User: The target is bacterial 2-amino-4-hydroxy-6-hydroxymethyldihydropteridine pyrophosphokinase: MQRVFIGIGSNQGDTIGNCKIALEEIGNFAEIVRISSLYETEPVGNEDQPNFINCAVEINTDLSPHELLSHLNSVEDKLGRVRGEKWGPRVIDLDIIFYDGLVMKDDDLIIPHPRAHLRRFVLEPICEIARDFIHPELKISILELLEKLGDSKVVIKLEQPFTTAQQ

The starting binder is a nanobody, numbered sequentially along its chain: ELQLVESGGGLVQAGGSLTVSCAASGDISLYTLLGWSRQAPGKERELVAEIYSSGKANYADTVKGRFTISRDNAKNTLYLQMNSLKPEDTAMYYCAALESLLGVRTSHWGQGTQVTVSG

Predicted complex (target, then binder):
């Protein structure tokens, strides 16, 4: 069983509902250990888009990184894109952030995610559920990474998501 | 933050060729997906080509077989080779580094480079 952190984001349609559906789908193929609160976050880059709802989930799994990625891609595909448009925004985005202490760079998968340490919207949810986790490349904790971030986009913790079926 | 600067646009006759390039201020090998989009006057911006770190590329149907996207990670540069150009290819061309972190929302599109196809 490998300890894995998945980032979850949605800024299309019923954003909170999309995140809850994604968590339910992840629970079908992995053991959910902890789920962060939901966070409302400002978009980065193209600021003409709606705010995101973000959270993080810690799972245990025996799936390899590529097997896990395949399952996550299937969840994204199931929820689809706005109006089915070929290259439109996804309804849900799921990313492997950490896969235990693994450091890998493959053609289509980089672990740890190469920019996670630069994004408050990733670090805040993970810090809530695993502040002492050590970044396997940078060799410092999630809490330390978060404390080192300069000014960043607004990240607002919402009321704890009510997920009694998963507690 | 990654900065992207497009260059190489210009005026070209129909049937001609042109290469546009995109210089990045940072390490593009950290991006699994890069792309080119274009925007013609009065039209919405459309993605015309994308390339994965594996070198696998996808193209819009309107440019397939005529355009080739490539990336040089050592030079932090993305290219678009455009052959058999048509007047319909006239547009401002923009490159992007697509954030593979919870959606495509971190790329700053540069000012673009104008490609004009006459005839």
């Amino acid at each position: 069983m490998q300890r894995v952190f998945i980032g979850i984001g949605s800024n299309q349609g019923d954003t909170i509902g999309n995140c809850k559906i994604a968590l339910e789908e992840i629970g079908n193929f992995a053991e959910i250990v902890r789920i962060s609160s939901l966070y409302e976050t400002e978009p980065v880059g193209n600021e003409d888009q709606p705010n995101f709802i973000n959270c993080a989930v810690e799972i245990n799994t025996d799936l390899s990184p590529h097997e896990l990625l395949s399952h996550l891609n299937s969840v994204e595909d199931k929820l689809g894109r706005v109006r089915g448009e070929k290259w439109g925004p996804r309804v849900i985005d799921l990313d492997i952030i950490f896969y235990d202490g693994l450091v890998m760079k493959d053609d289509d998968l980089i672990i740890p995610h190469p920019r996670a340490h630069l994004r408050r919207f990733v670090l805040e949810p993970i810090c809530e559920i695993a502040r002492d986790f050590i970044h396997p490349e940078l060799k410092i904790s999630i809490l330390e990474l978060l404390e080192k971030l300069g000014d960043s986009k607004v990240v607002i913790k919402l009321e704890q998501p009510f997920t009694t079926a998963q507690q | 933050e990654l900065q992207l600067v497009e260059s190489g646009g210009g005026l070209v006759q129909a049937g001609g060729s042109l290469t546009v390039s995109c210089a990045a201020s940072g390490d593009i090998s950290l991006y699994t997906l890069l792309g080119w989009s274009r925007q013609a006057p009065g039209k919405e911006r459309e993605l015309v080509a994308e390339i994965y770190s594996s070198g696998k590329a996808n193209y819009a149907d309107t440019v397939k077989g005529r355009f080739t996207i490539s990336r040089d990670n050592a030079k932090n540069t993305l290219y678009l080779q455009m052959n058999s150009l048509k007047p319909e290819d006239t547009a401002m061309y923009y490159c992007a580094a697509l954030e593979s972190l919870l959606g495509v929302r971190t790329s700053h599109w540069g000012q673009g480079t104008q490609v004009t196809v006459s005839g």

Where do they meet?

Advisor: The binder's CDR3 reaches into a pocket lined by target G7, D95, H113, F121 and V122. CDR1 meets target K105, I110 and R115, CDR2 rests on target D107, and the framework touches target W87. All structures and effects here are computed predictions, with no experiment to confirm them. Each round is compared with the running best, initially the starting design.

User: What does L102K do in CDR3?

Advisor: It is predicted to be deleterious. Leucine sits against target G7, I8, D95, F121 and V122, with a backbone hydrogen bond to D95. The lysine variant has no reliable pose, but burying a charge among mostly nonpolar neighbours is a plausible cost.

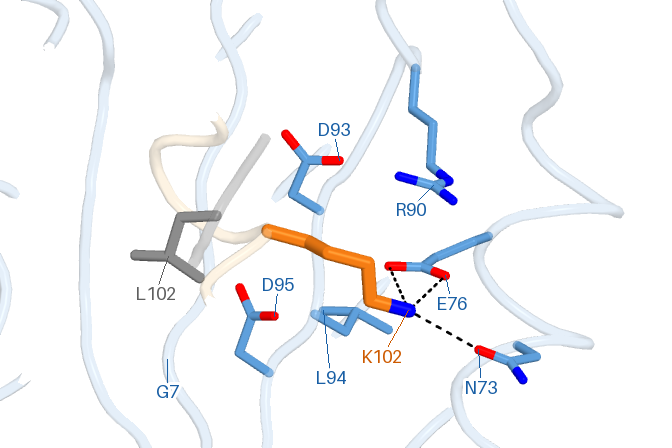
L102K near target G7, D93 and D95, with the old side chain gray, the new one orange and target residues blue. In every panel, a dashed line is a polar contact in that particular model; the text counts only contacts that most of the models share.

User: What about E50V, Y52F and L101W together?

Advisor: They give a predicted loss. In CDR2, E50 and Y52 only graze target W87 and D108, respectively, while CDR3's L101 nestles against target H113, R119, F121 and V122. Tryptophan may be too bulky there, but the variant cannot be placed confidently and no substitution is isolated.

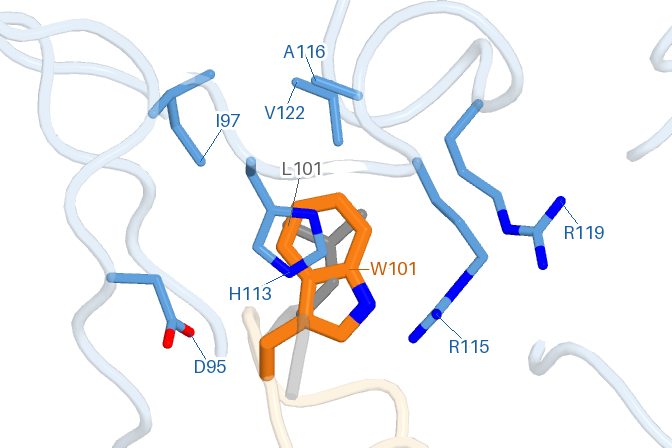
L101W beside target H113, R119 and V122.

User: And the smaller L101V, alone?

Advisor: This is predicted to be deleterious. Valine is shorter and branches nearer the backbone, so it may not span the surface from target H113 to V122 as leucine does. Its own contacts are uncertain.

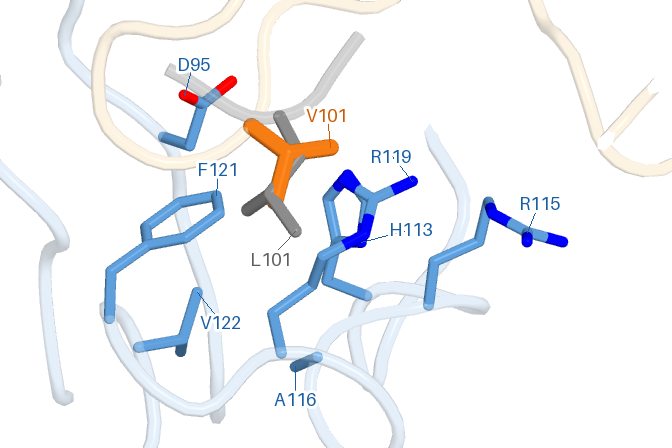
L101V among target H113, R119, F121 and V122.

User: How does S54R fare in CDR2?

Advisor: It is predicted to be neutral. Serine leans on target D107, whereas arginine lies along target K105 and D106 and hydrogen-bonds to the K105 backbone. The pose shifts and binder L47 leaves target W87, so gains and losses may cancel. The start remains the running best.

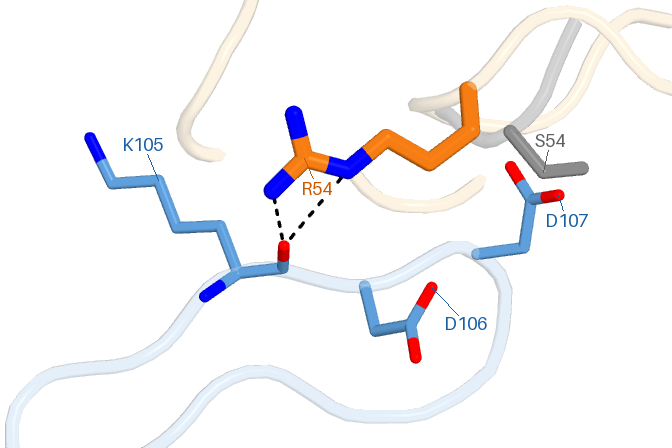
S54R near target K105, D106 and D107, with the old binder laid onto the new pose.

User: What happens with G103E in CDR3?

Advisor: The result is a predicted loss. Glycine lightly touches target D93 and D95. No dependable pose emerges for glutamate, which would presumably bring unwelcome bulk and negative charge to those aspartates.

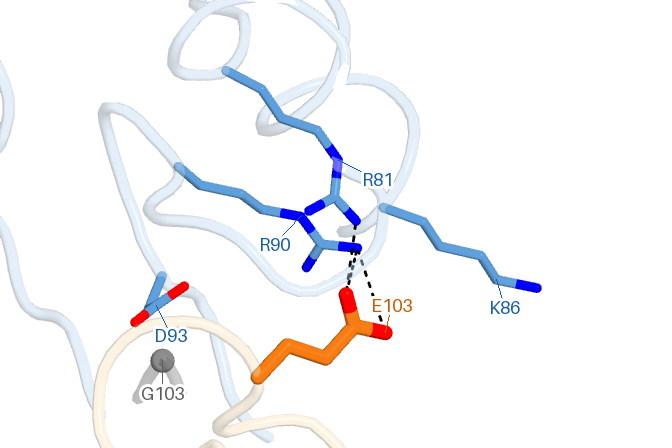
G103E near target R81, R90 and D93.

User: And S100V, in the same loop?

Advisor: It brings a large predicted gain and is carried into the running best. Serine hardly engages target D95 and H113. Valine rests against target D93 and D95, and its backbone hydrogen-bonds to target H113. Nearby, binder E99 also bonds to that histidine, and binder L101 adds target R115 and A116. The branched side chain probably fills spare room and steadies the loop.

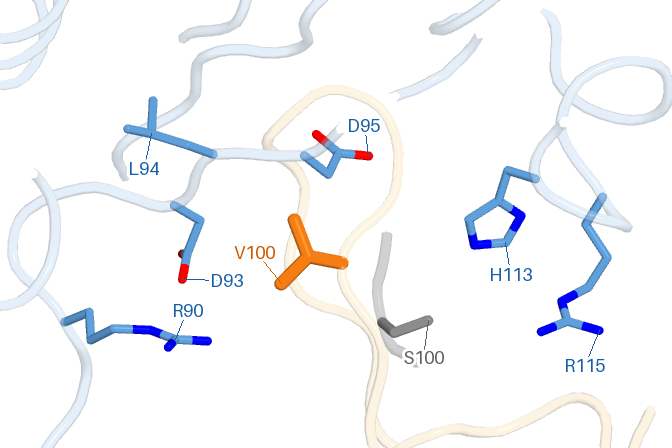
S100V beside target D93, D95 and H113.

User: What does V104H do further along CDR3?

Advisor: It is predicted to be deleterious. Valine contacts target T41, F52, N54 and F121. Histidine keeps the aromatic neighbours and hydrogen-bonds to target T41, N54 and the V44 backbone. However, the pose shifts, parting binder Y31 from target R115 and binder S54 from target D107. The new bonds may not repay the cost of accommodating the ring.

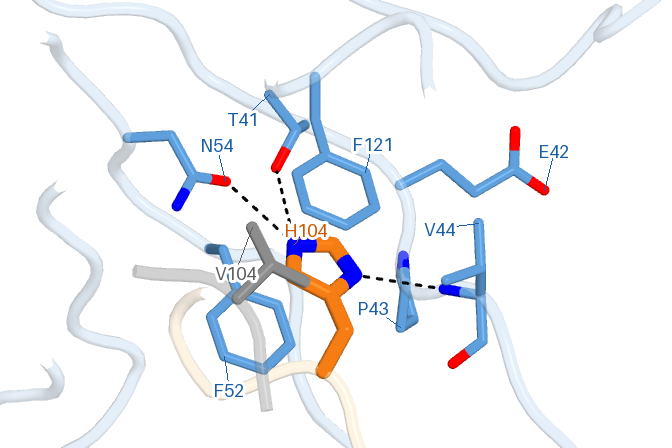
V104H among target T41, F52, N54 and F121.

User: How about L101Y?

Advisor: That is a large predicted loss. Leucine now fits against target H113, R115, A116, R119, F121 and V122. The tyrosine variant lacks a trustworthy pose, though a long, rigid ring plausibly fits this space poorly.

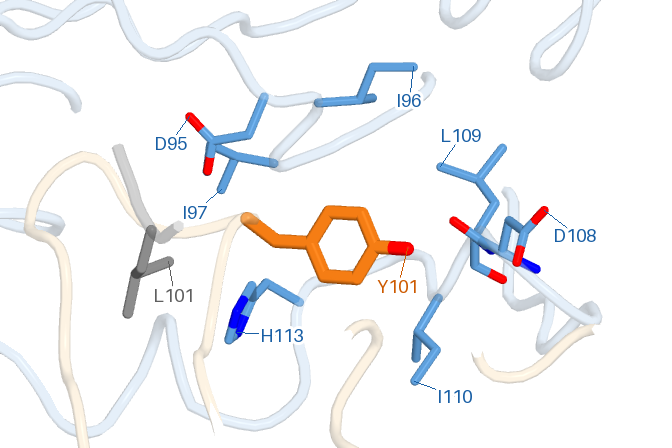
L101Y laid onto the earlier design's pose, near target D95, I97 and H113.

User: And V100N?

Advisor: It is predicted to be strongly deleterious. Valine's fit against target D93 and D95 gives way to an uncertain placement. Since serine and asparagine both trail valine, the position seems to prefer a compact nonpolar group despite its acidic neighbours.

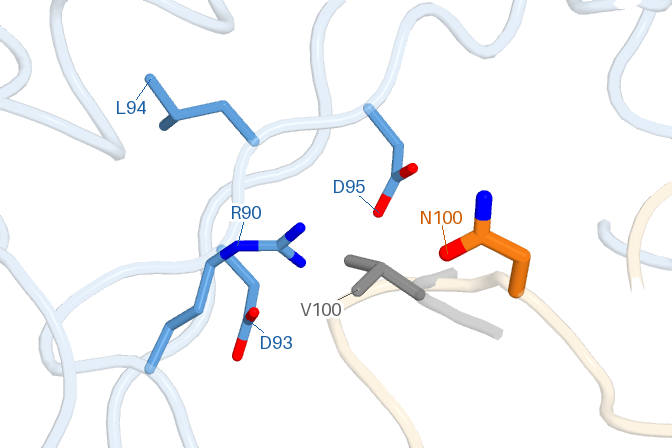
V100N near target R90, D93 and D95.

User: What about combining L30D, V104H and S107V?

Advisor: The combination is predicted to be beneficial and becomes the running best. In CDR1, D30 keeps leucine's contacts with target P114 and R115 and adds a salt bridge to target K105. Binder H104 again bonds to target T41, N54 and V44. In CDR3, V107 trades serine's hydrogen bonds to target N46 and E47 for nonpolar contact with target W87. Because V104H alone is a predicted loss, the gain likely comes from one or both of its companions.

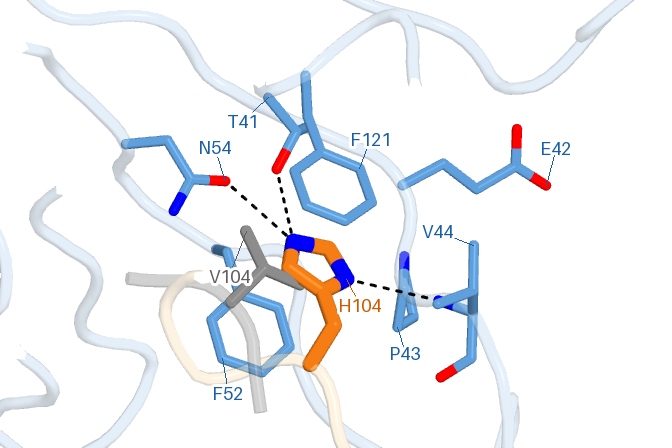
V104H beside target T41, V44, F52 and N54.

User: What does S53G do in CDR2?

Advisor: The predicted effect is neutral, and serine stays. Its hydrogen bond to the target D108 backbone disappears, and glycine only brushes target D107 and D108, which suggests that the bond contributes little.

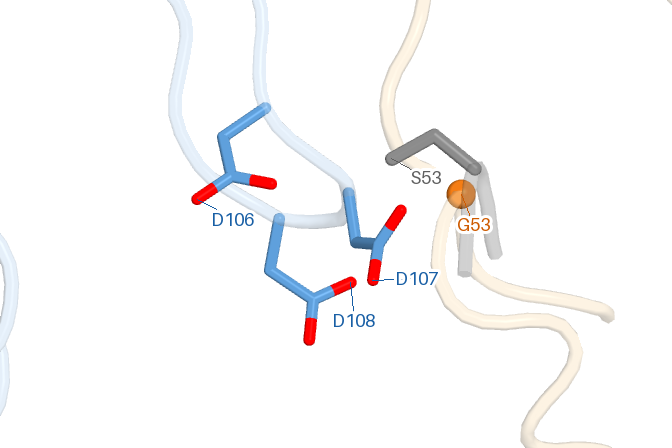
S53G beside target D106, D107 and D108.

User: How do D27Y, D30M and R105M fare together?

Advisor: They produce a large predicted loss. Both CDR1 aspartates give up salt bridges to target K105, and their replacements settle against target I110. In CDR3, R105 loses its salt bridge to target D93 and its hold on target G88 and P89, while methionine makes just a backbone bond to target N46. Lost charge pairing is a likely cause, though the individual effects cannot be separated.

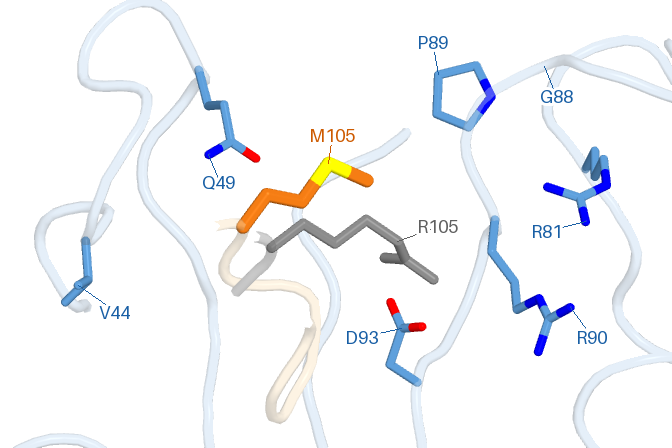
R105M near target G88, P89, R90 and D93.

User: And S29A, D30G and A97K?

Advisor: This set is predicted to be strongly deleterious. Binder S29 loses its hydrogen bond to target K105, with alanine touching target D107 instead. Binder D30 loses its links to target K105, P114 and R115, with glycine merely skimming target I110. In CDR3, A97 grazes target W87, while lysine finds no steady partner. A loosened CDR1 may explain the result, but the lysine could also contribute.

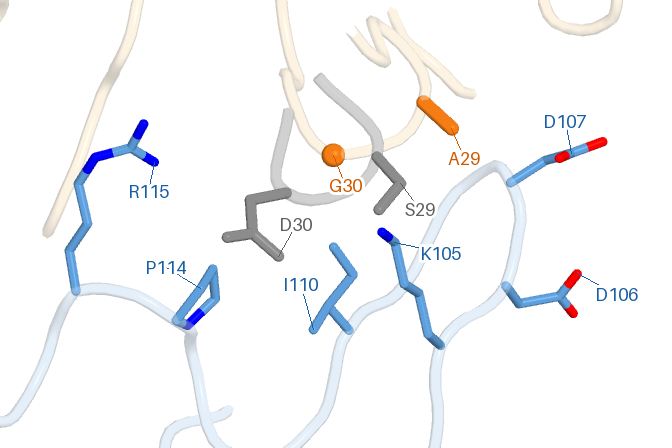
D30G and S29A near target K105, D107, I110 and R115.

User: What about L33I, A96P and L101E?

Advisor: A large predicted loss follows. Binder positions 33 and 96 touch target W87 both before and after. At binder position 101, glutamate keeps target H113 but loses R119, F121 and V122. That lost hydrophobic contact is a reasonable suspect, although proline might also distort the base of CDR3.

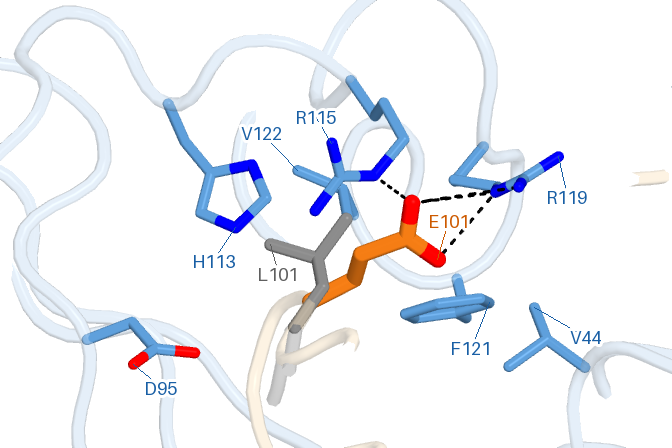
L101E among target H113, R119, F121 and V122.

User: What does H104V do to the running best?

Advisor: It is predicted to be beneficial and is carried forward. Histidine's hydrogen bonds go, and valine again sits against target T41, F52, N54 and F121. Elsewhere, binder E1 gains a salt bridge to target R119, while binder D27 loses one to target K105. Valine outranks histidine in both backgrounds, suggesting that a compact fit matters more here than hydrogen bonding.

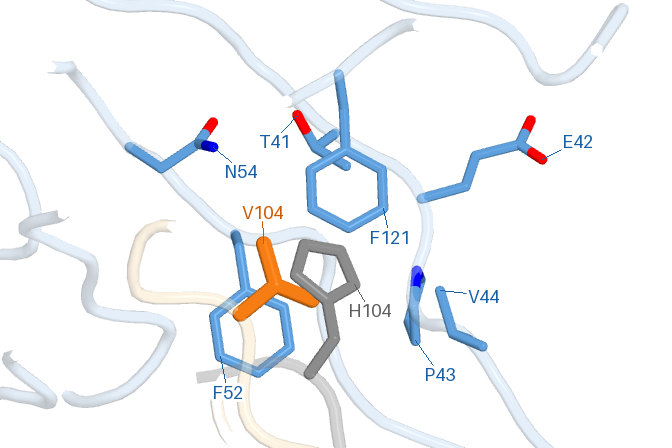
H104V among target T41, F52, N54 and F121.

User: And S53T?

Advisor: It is predicted to be neutral, so serine is retained. Serine now bonds to the backbones of target D106 and D107, whereas threonine simply rests on D107. As with glycine, the position appears tolerant.

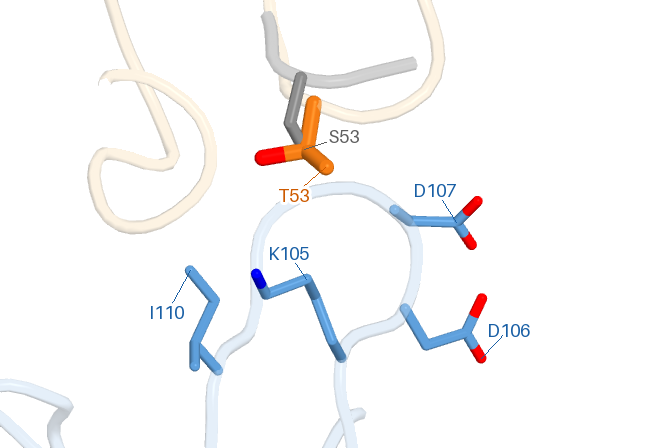
S53T near target K105, D106 and D107.

User: How about L34D, G103N and R105K?

Advisor: Together they are predicted to be strongly deleterious. Beforehand, CDR1's L34 scarcely meets target W87, the binder G103 backbone bonds to target D95, and binder R105 engages target F52, G88 and D93. The variant's placement is too uncertain for contacts to explain the loss, though crowding at binder position 103 would fit the G103E result.

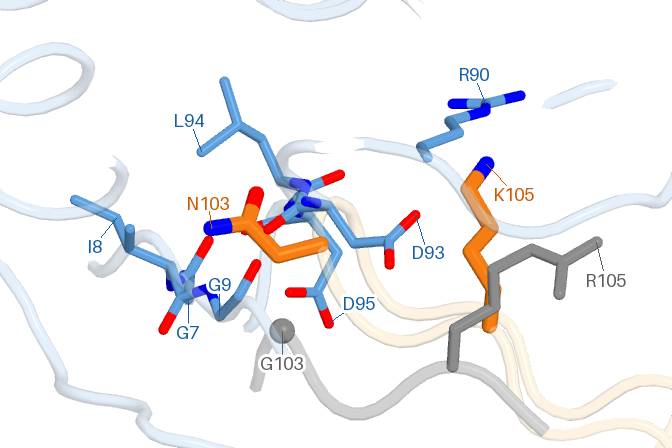
G103N and R105K laid onto the earlier design's pose, near target R90, D93 and D95.

User: What does L102F do?

Advisor: It gives a predicted loss. Leucine is enclosed by target G7, C55, A56, I97, F121, V122 and P125. Phenylalanine keeps these and also presses on target N54 and I126. However, binder V104 loses target T41 and N54, and binder D30 loses its backbone bond to target R115. The larger ring may fit only at the expense of other contacts.

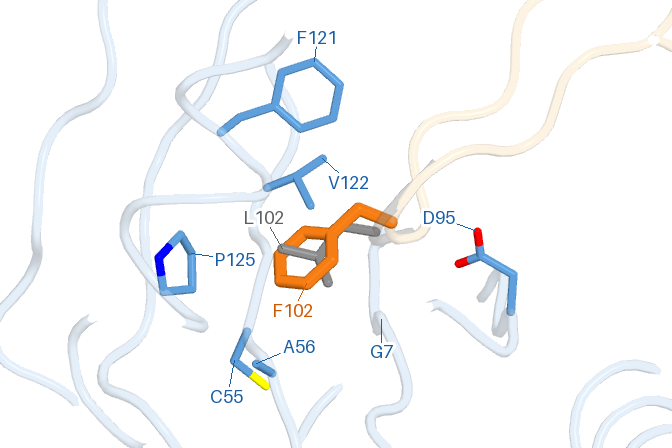
L102F among target G7, C55, A56, F121 and P125.

User: Which design ranks highest overall?

Advisor: The one carrying L30D, S100V and S107V, which has a confidently modelled interface and a large predicted gain over the start: ELQLVESGGGLVQAGGSLTVSCAASGDISDYTLLGWSRQAPGKERELVAEIYSSGKANYADTVKGRFTISRDNAKNTLYLQMNSLKPEDTAMYYCAALEVLLGVRTVHWGQGTQVTVSG

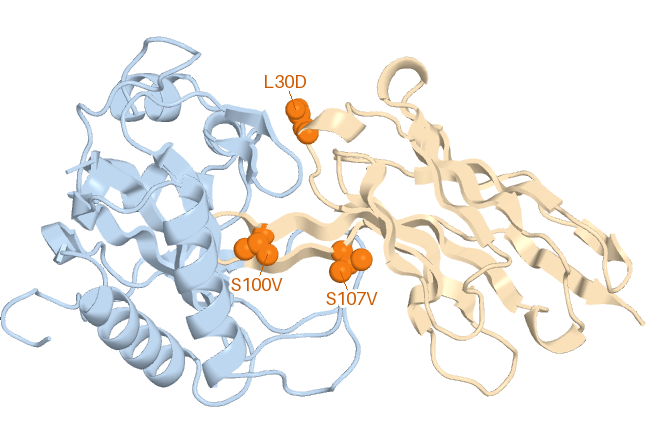
The whole final complex, with the target pale blue, the binder pale orange and side chains that differ from the start as orange spheres.

User: What does this target want from a binder?

Advisor: The predictions favor a closely fitted, aliphatic CDR3. Binder V100 lies against target D93 and D95, binder L101 spans target H113, F121 and V122, binder L102 fills the pocket by target C55 and A56, and binder V104 meets target F52. Glycine is favored at binder position 103.

Around that core, they favor binder S29 and D30 as polar and acidic partners for target K105, binder R105 near target D93, and nonpolar binder V107 on target W87, although this evidence comes from combined substitutions. Binder positions 53 and 54 tolerate the changes tried.

They disfavor aromatic or charged residues in place of the two core leucines, a shorter side chain at binder 101, polar residues at binder 100 or 104, and added bulk at binder 103. Extra contacts at one position bring no predicted gain in the rounds where they come with a shift of the whole pose.